The target is an ABM domain-containing protein from Xylariomycetidae.

Target sequence: MSGNLALTAVITLKAGKEKRFFELFQNCADYTTKNEPFVLIYELSQAGPEQGGKLTDVVVREVYENQAGFEKHMASGPVKAMIEAMGKEDLVESSRIVWQQPPKIGFSSRL

Starting nanobody, numbered sequentially along the chain: QVQLVESGGGLAKPGGSLRLSCVATGTIGYVILRGWYRQAPGKDRELVAEIFRSGRITYADSVKGRFTISRDDAKNAVYLQMSDLKSEDTAVYYCNILAFPETGGKLQYRLYWGQGTRVTVSS

This is the structural model for those sequences.
């Protein structure tokens, strides 16, 4: 039985590459918002500098209705363009992607 | 280092058939999709077909019913059987792979491309 597919990624960008990465991610987010209702969450946040974070550190959170939704998103033009540019322009220093089971502890939102 | 090598292109007459092959060398990681694109002179590269890890397949409308994509995961290969060829199918055909490398300091998705194989359909 398929449930939602969820991932969180922590990405360290190469210094000076932040604007370019955000431009590419924005293109994906715009496309996703308009065309992909099966993408339930699609967001990027920078690390908080007041909490000691570096602005080259970003956190991406993505939730898809199911495997088919994830595959459609990954095959989309904006996503393929972003992935190609990330490699060719060497935008990422490091990253870690965690595919998540449904939440086991706590709650998702009170806000 | 991942390399994709296409083969099977060549000359065909309208109505004919060709079978393209693409074999990947090196360690790819977790493959999300394999696909075929084509580019005719003076035109943008366009999707022809792709096959996802799940087995789901997508075809361009212009090739539905005439082309069949398949894969052999053990050989790191993807194929395109082209039937009922038309002059508008003339192009350089490129295979690609979208994958997530399993290890390494840069754990990010990669889009790999082959160098292409030429298909010419002429009467």
């Amino acid at each position: 039985m398929s449930g939602n597919l969820a991932l969180t990624a922590v990405i360290t960008l190469k210094a000076g590459k932040e604007k370019r990465f955000f431009e590419l991610f924005q293109n994906c987010a715009d496309y996703t918002t308009k065309n992909e209702p099966f993408v339930l969450i699609y967001e990027l946040s920078q690390a908080g500098p007041e909490q000691g974070g570096k602005l080259t550190d970003v956190v991406v959170r993505e939730v898809y209705e199911n495997q088919a939704g994830f595959e459609k998103h990954m095959a989309s033009g904006p996503v393929k363009a972003m992935i190609e540019a990330m490699g060719k322009e060497d935008l990422v220093e490091s990253s870690r992607i965690v595919w998540q089971q449904p939440p086991k502890i706590g709650f998702s939102s009170r806000l | 280092q991942v390399q994709l090598v296409e083969s099977g292109g060549g000359l065909a007459k309208p109505g004919g058939s060709l079978r393209l092959s693409c074999v990947a060398t090196g360690t790819i990681g977790y493959v999300i999709l394999r696909g075929w694109y084509r580019q005719a002179p003076g035109k943008d590269r366009e999707l022809v077909a792709e096959i996802f890890r799940s087995g789901r397949i997508t075809y361009a409308d212009s090739v539905k019913g005439r082309f069949t994509i398949s894969r052999d995961d053990a050989k790191n290969a993807v194929y395109l059987q082209m039937s009922d060829l038309k002059s508008e199918d003339t192009a350089v055909y490129y295979c690609n792979i979208l994958a997530f490398p399993e290890t390494g300091g840069k754990l990010q998705y990669r889009l790999y491309w082959g160098q292409g194989t030429r298909v010419t359909v002429s009467s």

All structures and binding outcomes here come from computation, and none has been measured.

In the binder's CDR1, I32 packs against the target's F70 and M74, while S54 in CDR2 hydrogen-bonds to the target's E71. How does I32V/S54D compare with the starting baseline?

Prediction: The pair is computed to be strongly unfavorable, with no reliable bound pose. Valine may underfill the hydrophobic contact, or aspartate may repel E71; their effects cannot be separated.

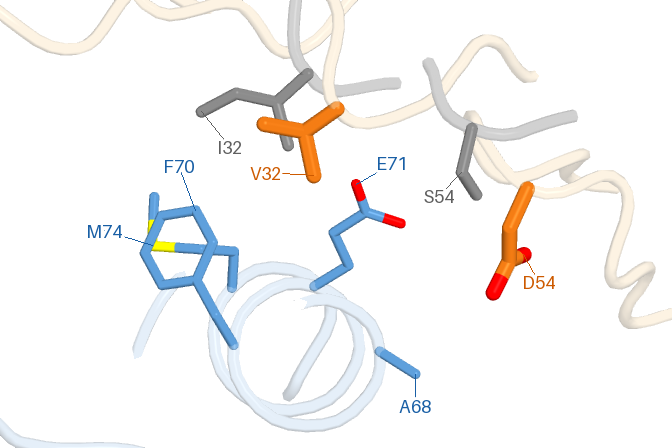
I32V/S54D near the target's F70, E71 and M74, with old side chains gray, new ones orange and target residues blue. In every panel, a dashed line is a polar contact in that particular model; the text goes by what most predictions agree on, which may be fewer bonds.

L111 in CDR3 grazes the target's K80, I83 and E84. What does L111I do?

Prediction: The substitution is computed to be neutral. Isoleucine packs against K80 and I83, but this similar hydrophobic side chain brings no evident advantage, and leucine stays.

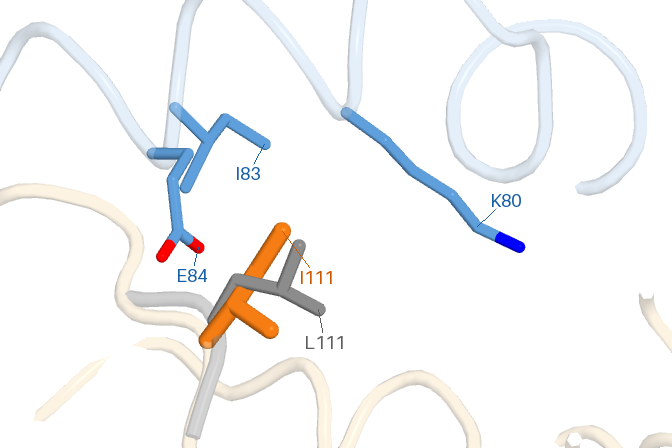
L111I beside the target's K80, I83 and E84.

R56 in CDR2 forms a salt bridge with the target's E71. What follows from R56E?

Prediction: Reversing the charge is computed to be unfavorable. Glutamate only brushes the target's A68 and K72, and losing the bridge probably accounts for the cost in this baseline.

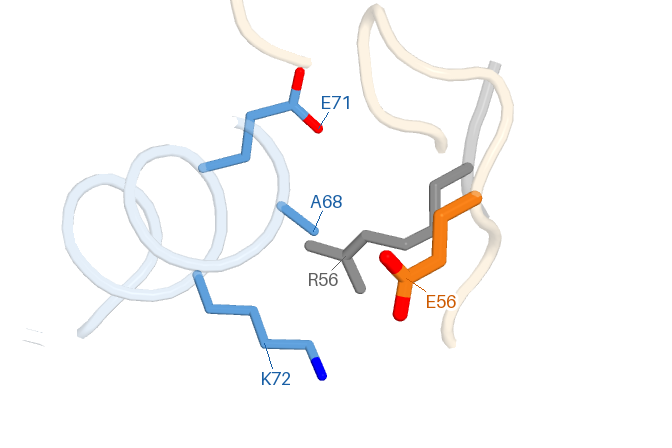
R56E with the target's A68, E71 and K72.

Another CDR2 residue, E50, makes a salt bridge with the target's K80. How does E50D fare?

Prediction: It is computed to be strongly unfavorable, and no dependable pose emerges. Aspartate keeps the charge but is one carbon shorter, suggesting that reach matters here.

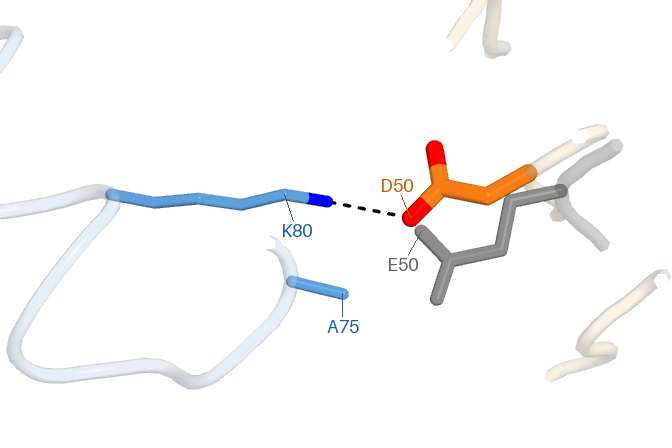
E50D near the target's A75 and K80.

F100 in CDR3 rests against I97 on a target strand. What is the effect of F100Y?

Prediction: The computed effect is neutral, so the baseline stands. Tyrosine keeps the I97 contact, and its hydroxyl apparently adds nothing.

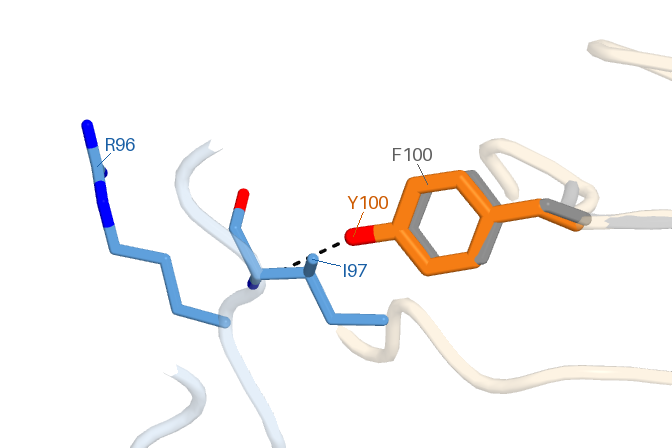
F100Y beside the target's R96 and I97.

R56 pairs with the target's E71, while R110 in CDR3 skims the target's I83. What happens with R56W/R110Y?

Prediction: This variant is computed to be unfavorable. Neither aromatic residue holds a steady contact. The binder's Y30 gains a hydrogen bond to the target's Q67, but its Q108 leaves the target's V92. The missing salt bridge may again contribute.

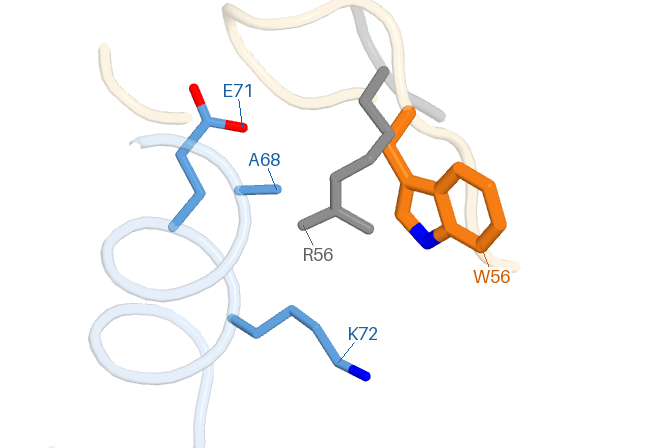
R56W with the target's A68, E71 and K72.

L107 in CDR3 hydrogen-bonds through its backbone to the target's S95. What does L107E change?

Prediction: Computed to be favorable, this variant becomes the baseline. E107 adds backbone pairing with S95, packs against the target's R96 and hydrogen-bonds to the backbone of I97. The binder's K106 also moves away from the target's like-charged K14. A carboxylate probably suits this polar strand edge because it can accept hydrogen bonds that leucine's side chain cannot.

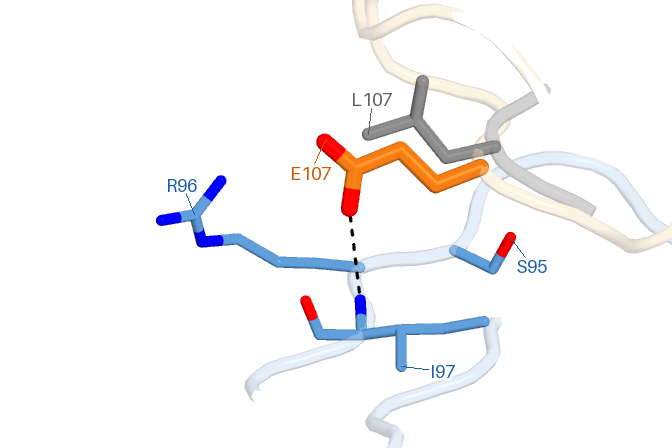
L107E along the target's S95, R96 and I97.

I32 lies against the target's F70 and M74. How does I32Y compare?

Prediction: Tyrosine is computed to be unfavorable. It keeps F70 but loses M74, and backbone hydrogen bonds disappear from the binder's S54 to the target's E71 and from its G105 to the target's S95. The bulky ring may shift the binder's seating.

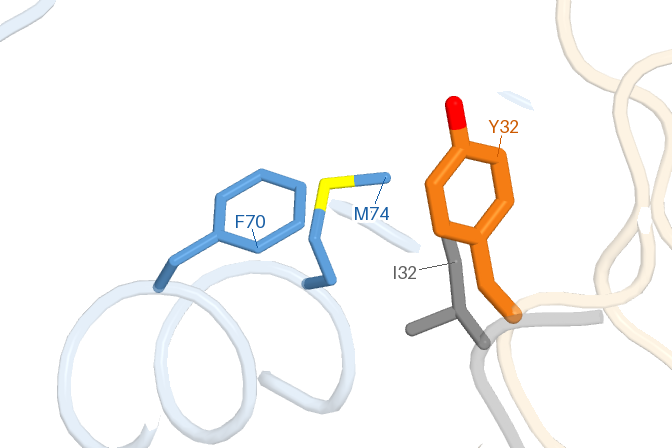
I32Y beside the target's F70 and M74.

E107 engages the target's strand from S95 to I97. What comes of E107D?

Prediction: The exchange is computed to be neutral, and glutamate remains. Aspartate preserves the hydrogen bonds and adds a salt bridge with the target's R96. Either acid seems to serve.

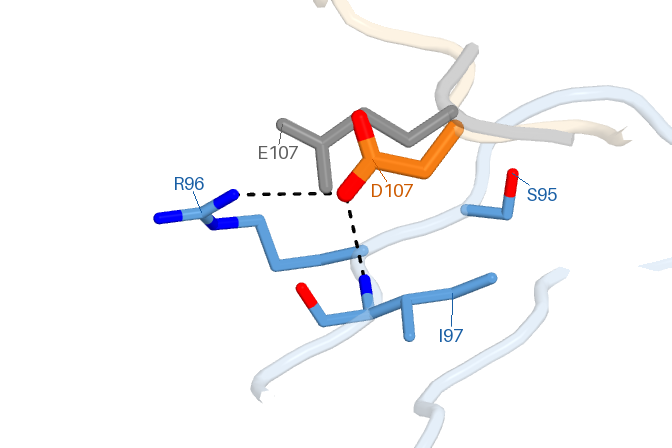
E107D along the target's S95, R96 and I97.

F100 contacts the target's I97. What does F100P do?

Prediction: Proline here is computed to be unfavorable. It makes no lasting contact, the binder's I32 loses the target's M74, and backbone pairing with the target's S95 shifts from G105 and E107 to K106. Lost packing and a reshaped loop are both plausible causes.

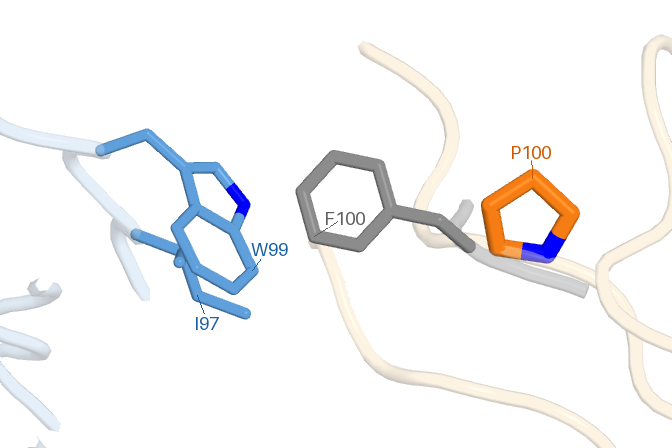
F100P near the target's I97 and W99.

Y109 in CDR3 spans the target's hydrophobic M74, I83 and I97. How does Y109L fare?

Prediction: The computed result is unfavorable. Leucine retains M74 and I83 but not I97. The binder's G105 loses its bond to the target's S95, and its K106 loses bonds to the target's D90 and V92, so the cost may lie in how the whole loop sits.

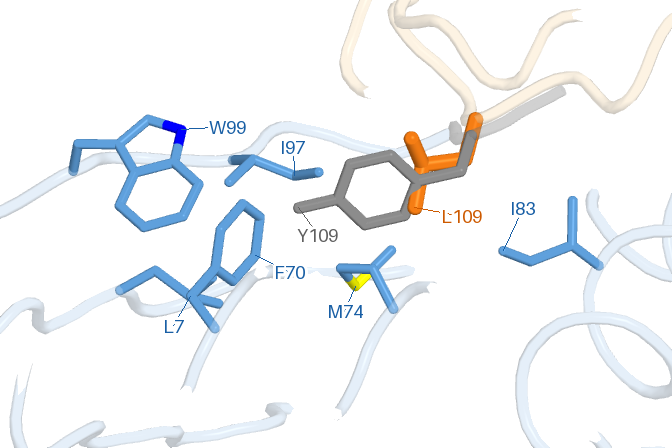
Y109L among the target's M74, I83 and I97.

F100 and Y109 both touch the target's I97, and Y109 also covers M74 and I83. What happens with F100I/Y109P?

Prediction: Together they are computed to be favorable and enter the baseline. I100 keeps I97, P109 keeps M74 and I83, and the binder's E107 and Q108 gain packing on the target's I97 and V92, respectively. Like leucine, proline gives up I97, so that contact is evidently dispensable here. Proline may steady the loop, though neither substitution can be credited alone.

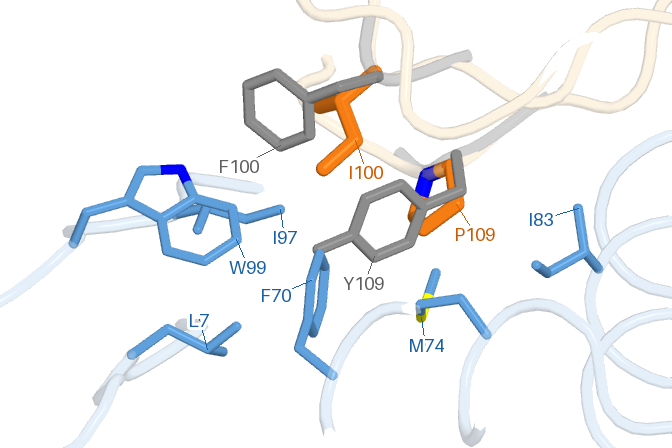
F100I/Y109P among the target's M74, I83, I97 and W99.

In CDR2, F52 lies against the target's E71 and A75, while I57 makes no stable contact. What is the effect of F52L/I57T?

Prediction: The pair is computed to be neutral and is not kept. Leucine contacts only E71, and threonine stays clear of the target. The aromatic ring appears unnecessary.

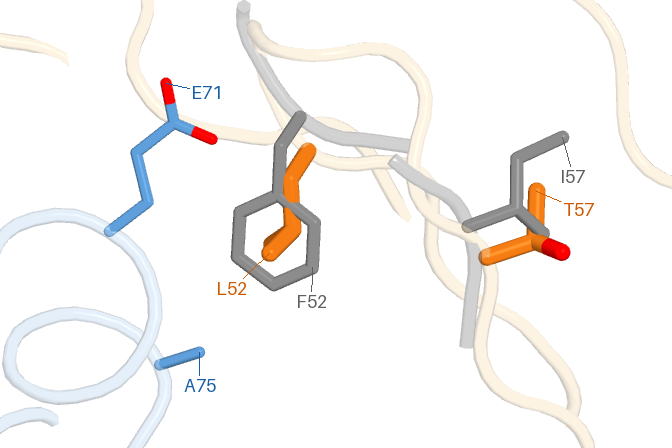
F52L/I57T with the target's E71 and A75.

F52 touches the target's E71 and A75, and P109 its M74 and I83. K106 in CDR3 forms a salt bridge with the target's D90 and both packs against and hydrogen-bonds to V92. How does F52L/K106T/P109L compare?

Prediction: This combination is computed to be strongly unfavorable. L52 keeps E71 and L109 keeps both contacts, but T106 merely grazes the target's S94 and S95, and the binder's Q108 loses the target's M86. Since F52L was tolerated before, the CDR3 substitutions are the likelier cause.

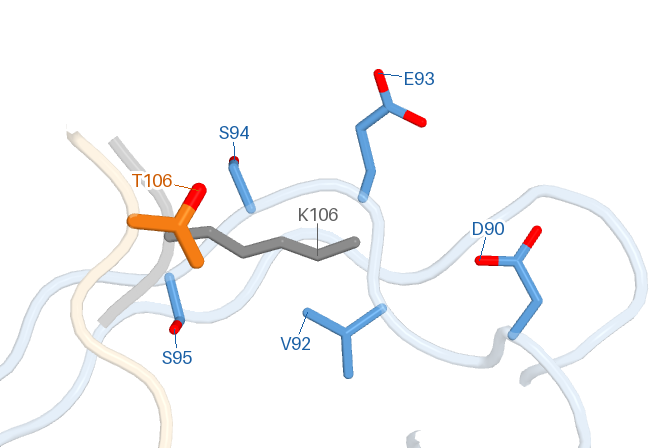
K106T near the target's D90, V92, S94 and S95.

F52 contacts the target's E71 and A75, R56 now only brushes its A68, E71 and K72, and L111 packs against its K80, I83 and E84. What follows from F52L/R56E/L111I?

Prediction: The trio is computed to be favorable and becomes the baseline. L52 keeps E71, E56 grazes K72, and I111 retains leucine's contacts. The binder's I32 gains E71, while its K106 trades the target's D90 and V92 for backbone pairing with S95. R56 had already lost its salt bridge, which may explain why glutamate is now acceptable. The contacts do not clearly explain the gain.

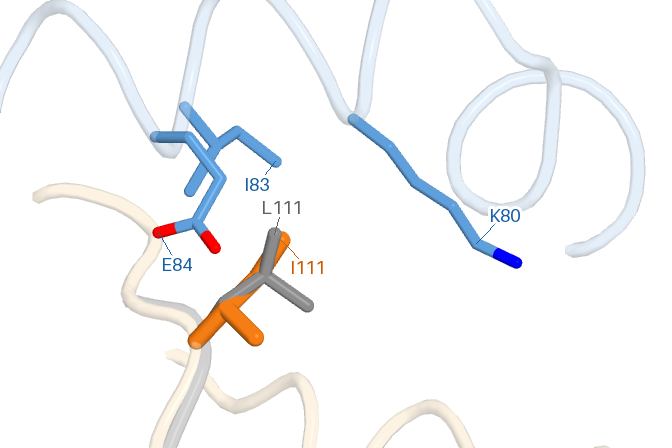
L111I against the target's K80, I83 and E84.

S54 hydrogen-bonds to the target's E71 through side chain and backbone, and Q108 in CDR3 packs against the target's M86 and V92. What does S54V/Q108M do?

Prediction: The computed outcome is neutral, leaving the baseline unchanged. Valine keeps the backbone bond and packs against the target's Q67, A68 and E71, perhaps offsetting the lost hydroxyl. Methionine makes the same contacts as glutamine.

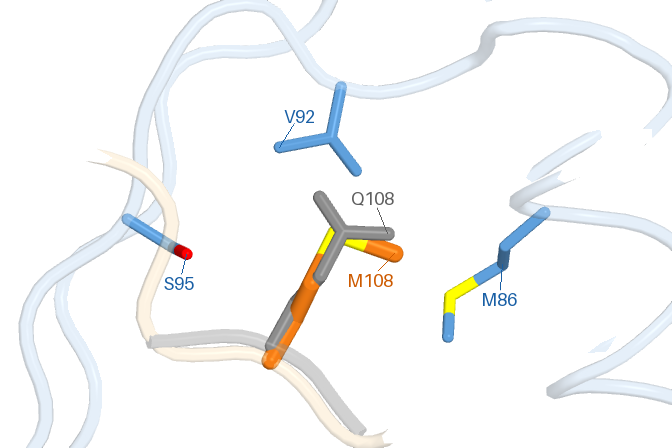
Q108M near the target's M86, V92 and S95.

R53 in CDR2 lightly touches the target's Q67 and E71, S54 bonds to E71, and Q108 contacts the target's M86 and V92. How does R53S/S54V/Q108M fare?

Prediction: It too is computed to be neutral and is set aside. V54 and M108 behave as before, S53 bonds to E71 through its backbone, and the binder's Y30 gains the target's F70 and W99. Arginine's side chain seems to contribute little.

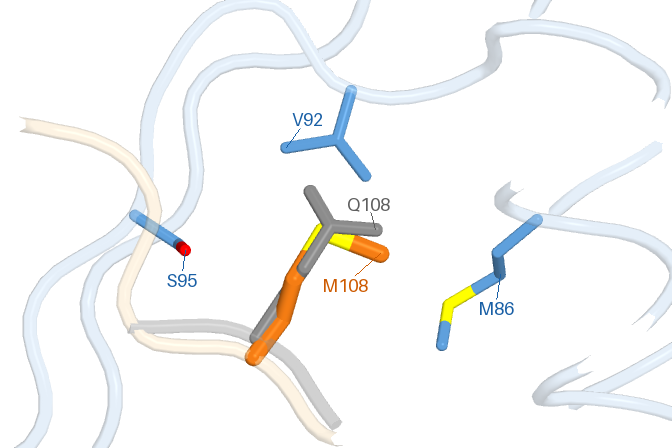
Q108M with the target's M86, V92 and S95.

R53 and S54 sit by the target's E71, while G105 in CDR3 pairs with the backbone of the target's S95. What comes of R53S/S54V/G105P?

Prediction: These substitutions are computed to be neutral and are not adopted. S53 and V54 repeat their contacts. P105 keeps the S95 bond, presumably through its carbonyl, since proline has no amide hydrogen.

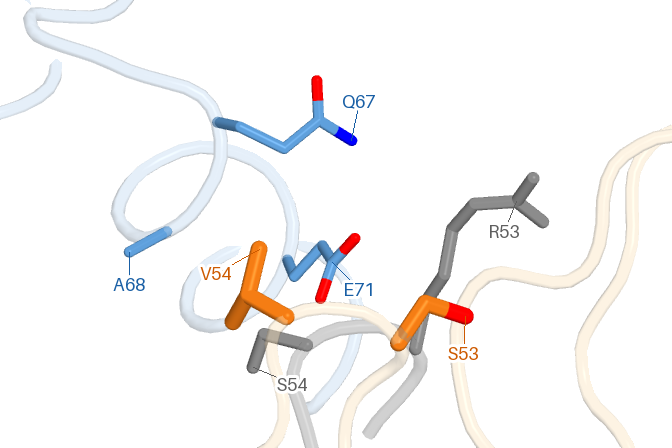
R53S/S54V beside the target's Q67, A68 and E71.

The best design carries F52L/R56E/F100I/L107E/Y109P/L111I. Relative to the start, it is computed to be strongly favorable, with a confidently predicted interface.

Final nanobody: QVQLVESGGGLAKPGGSLRLSCVATGTIGYVILRGWYRQAPGKDRELVAEILRSGEITYADSVKGRFTISRDDAKNAVYLQMSDLKSEDTAVYYCNILAIPETGGKEQPRIYWGQGTRVTVSS

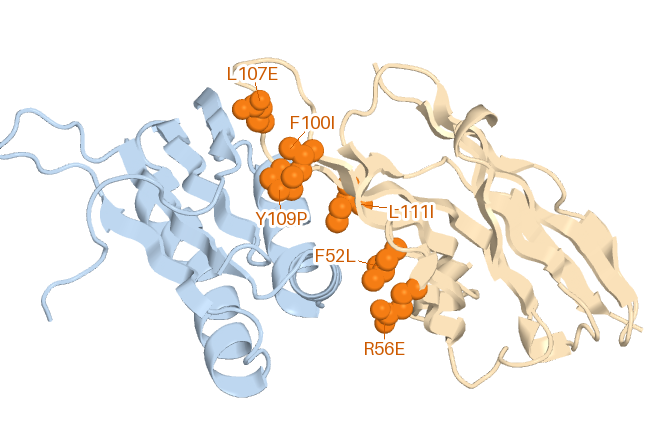
The final complex, with the target pale blue, the binder pale orange and side chains that differ from the start as orange spheres.

On this target, the predictions favor hydrophobic coverage of F70, M74, I83 and I97, supplied by the binder's I32, L98, I100, P109 and I111. Aliphatic side chains and proline at 109 can do this without large aromatic rings. Along the target's S95 to I97 strand, they favor CDR3 backbone hydrogen bonding and an acid of either length at binder position 107.

The target's K80 is best met by the binder's full-length E50, with Y37 adding a hydrogen bond. Near the target's E71, serine or valine at binder position 54 preserves a backbone bond, and arginine at 56 appears useful only while it forms its salt bridge.

The predictions argue against aspartate at binder position 50, tyrosine at 32, proline at 100 and leucine at 109. I32V/S54D and K106T also warrant caution, although their individual effects remain unresolved.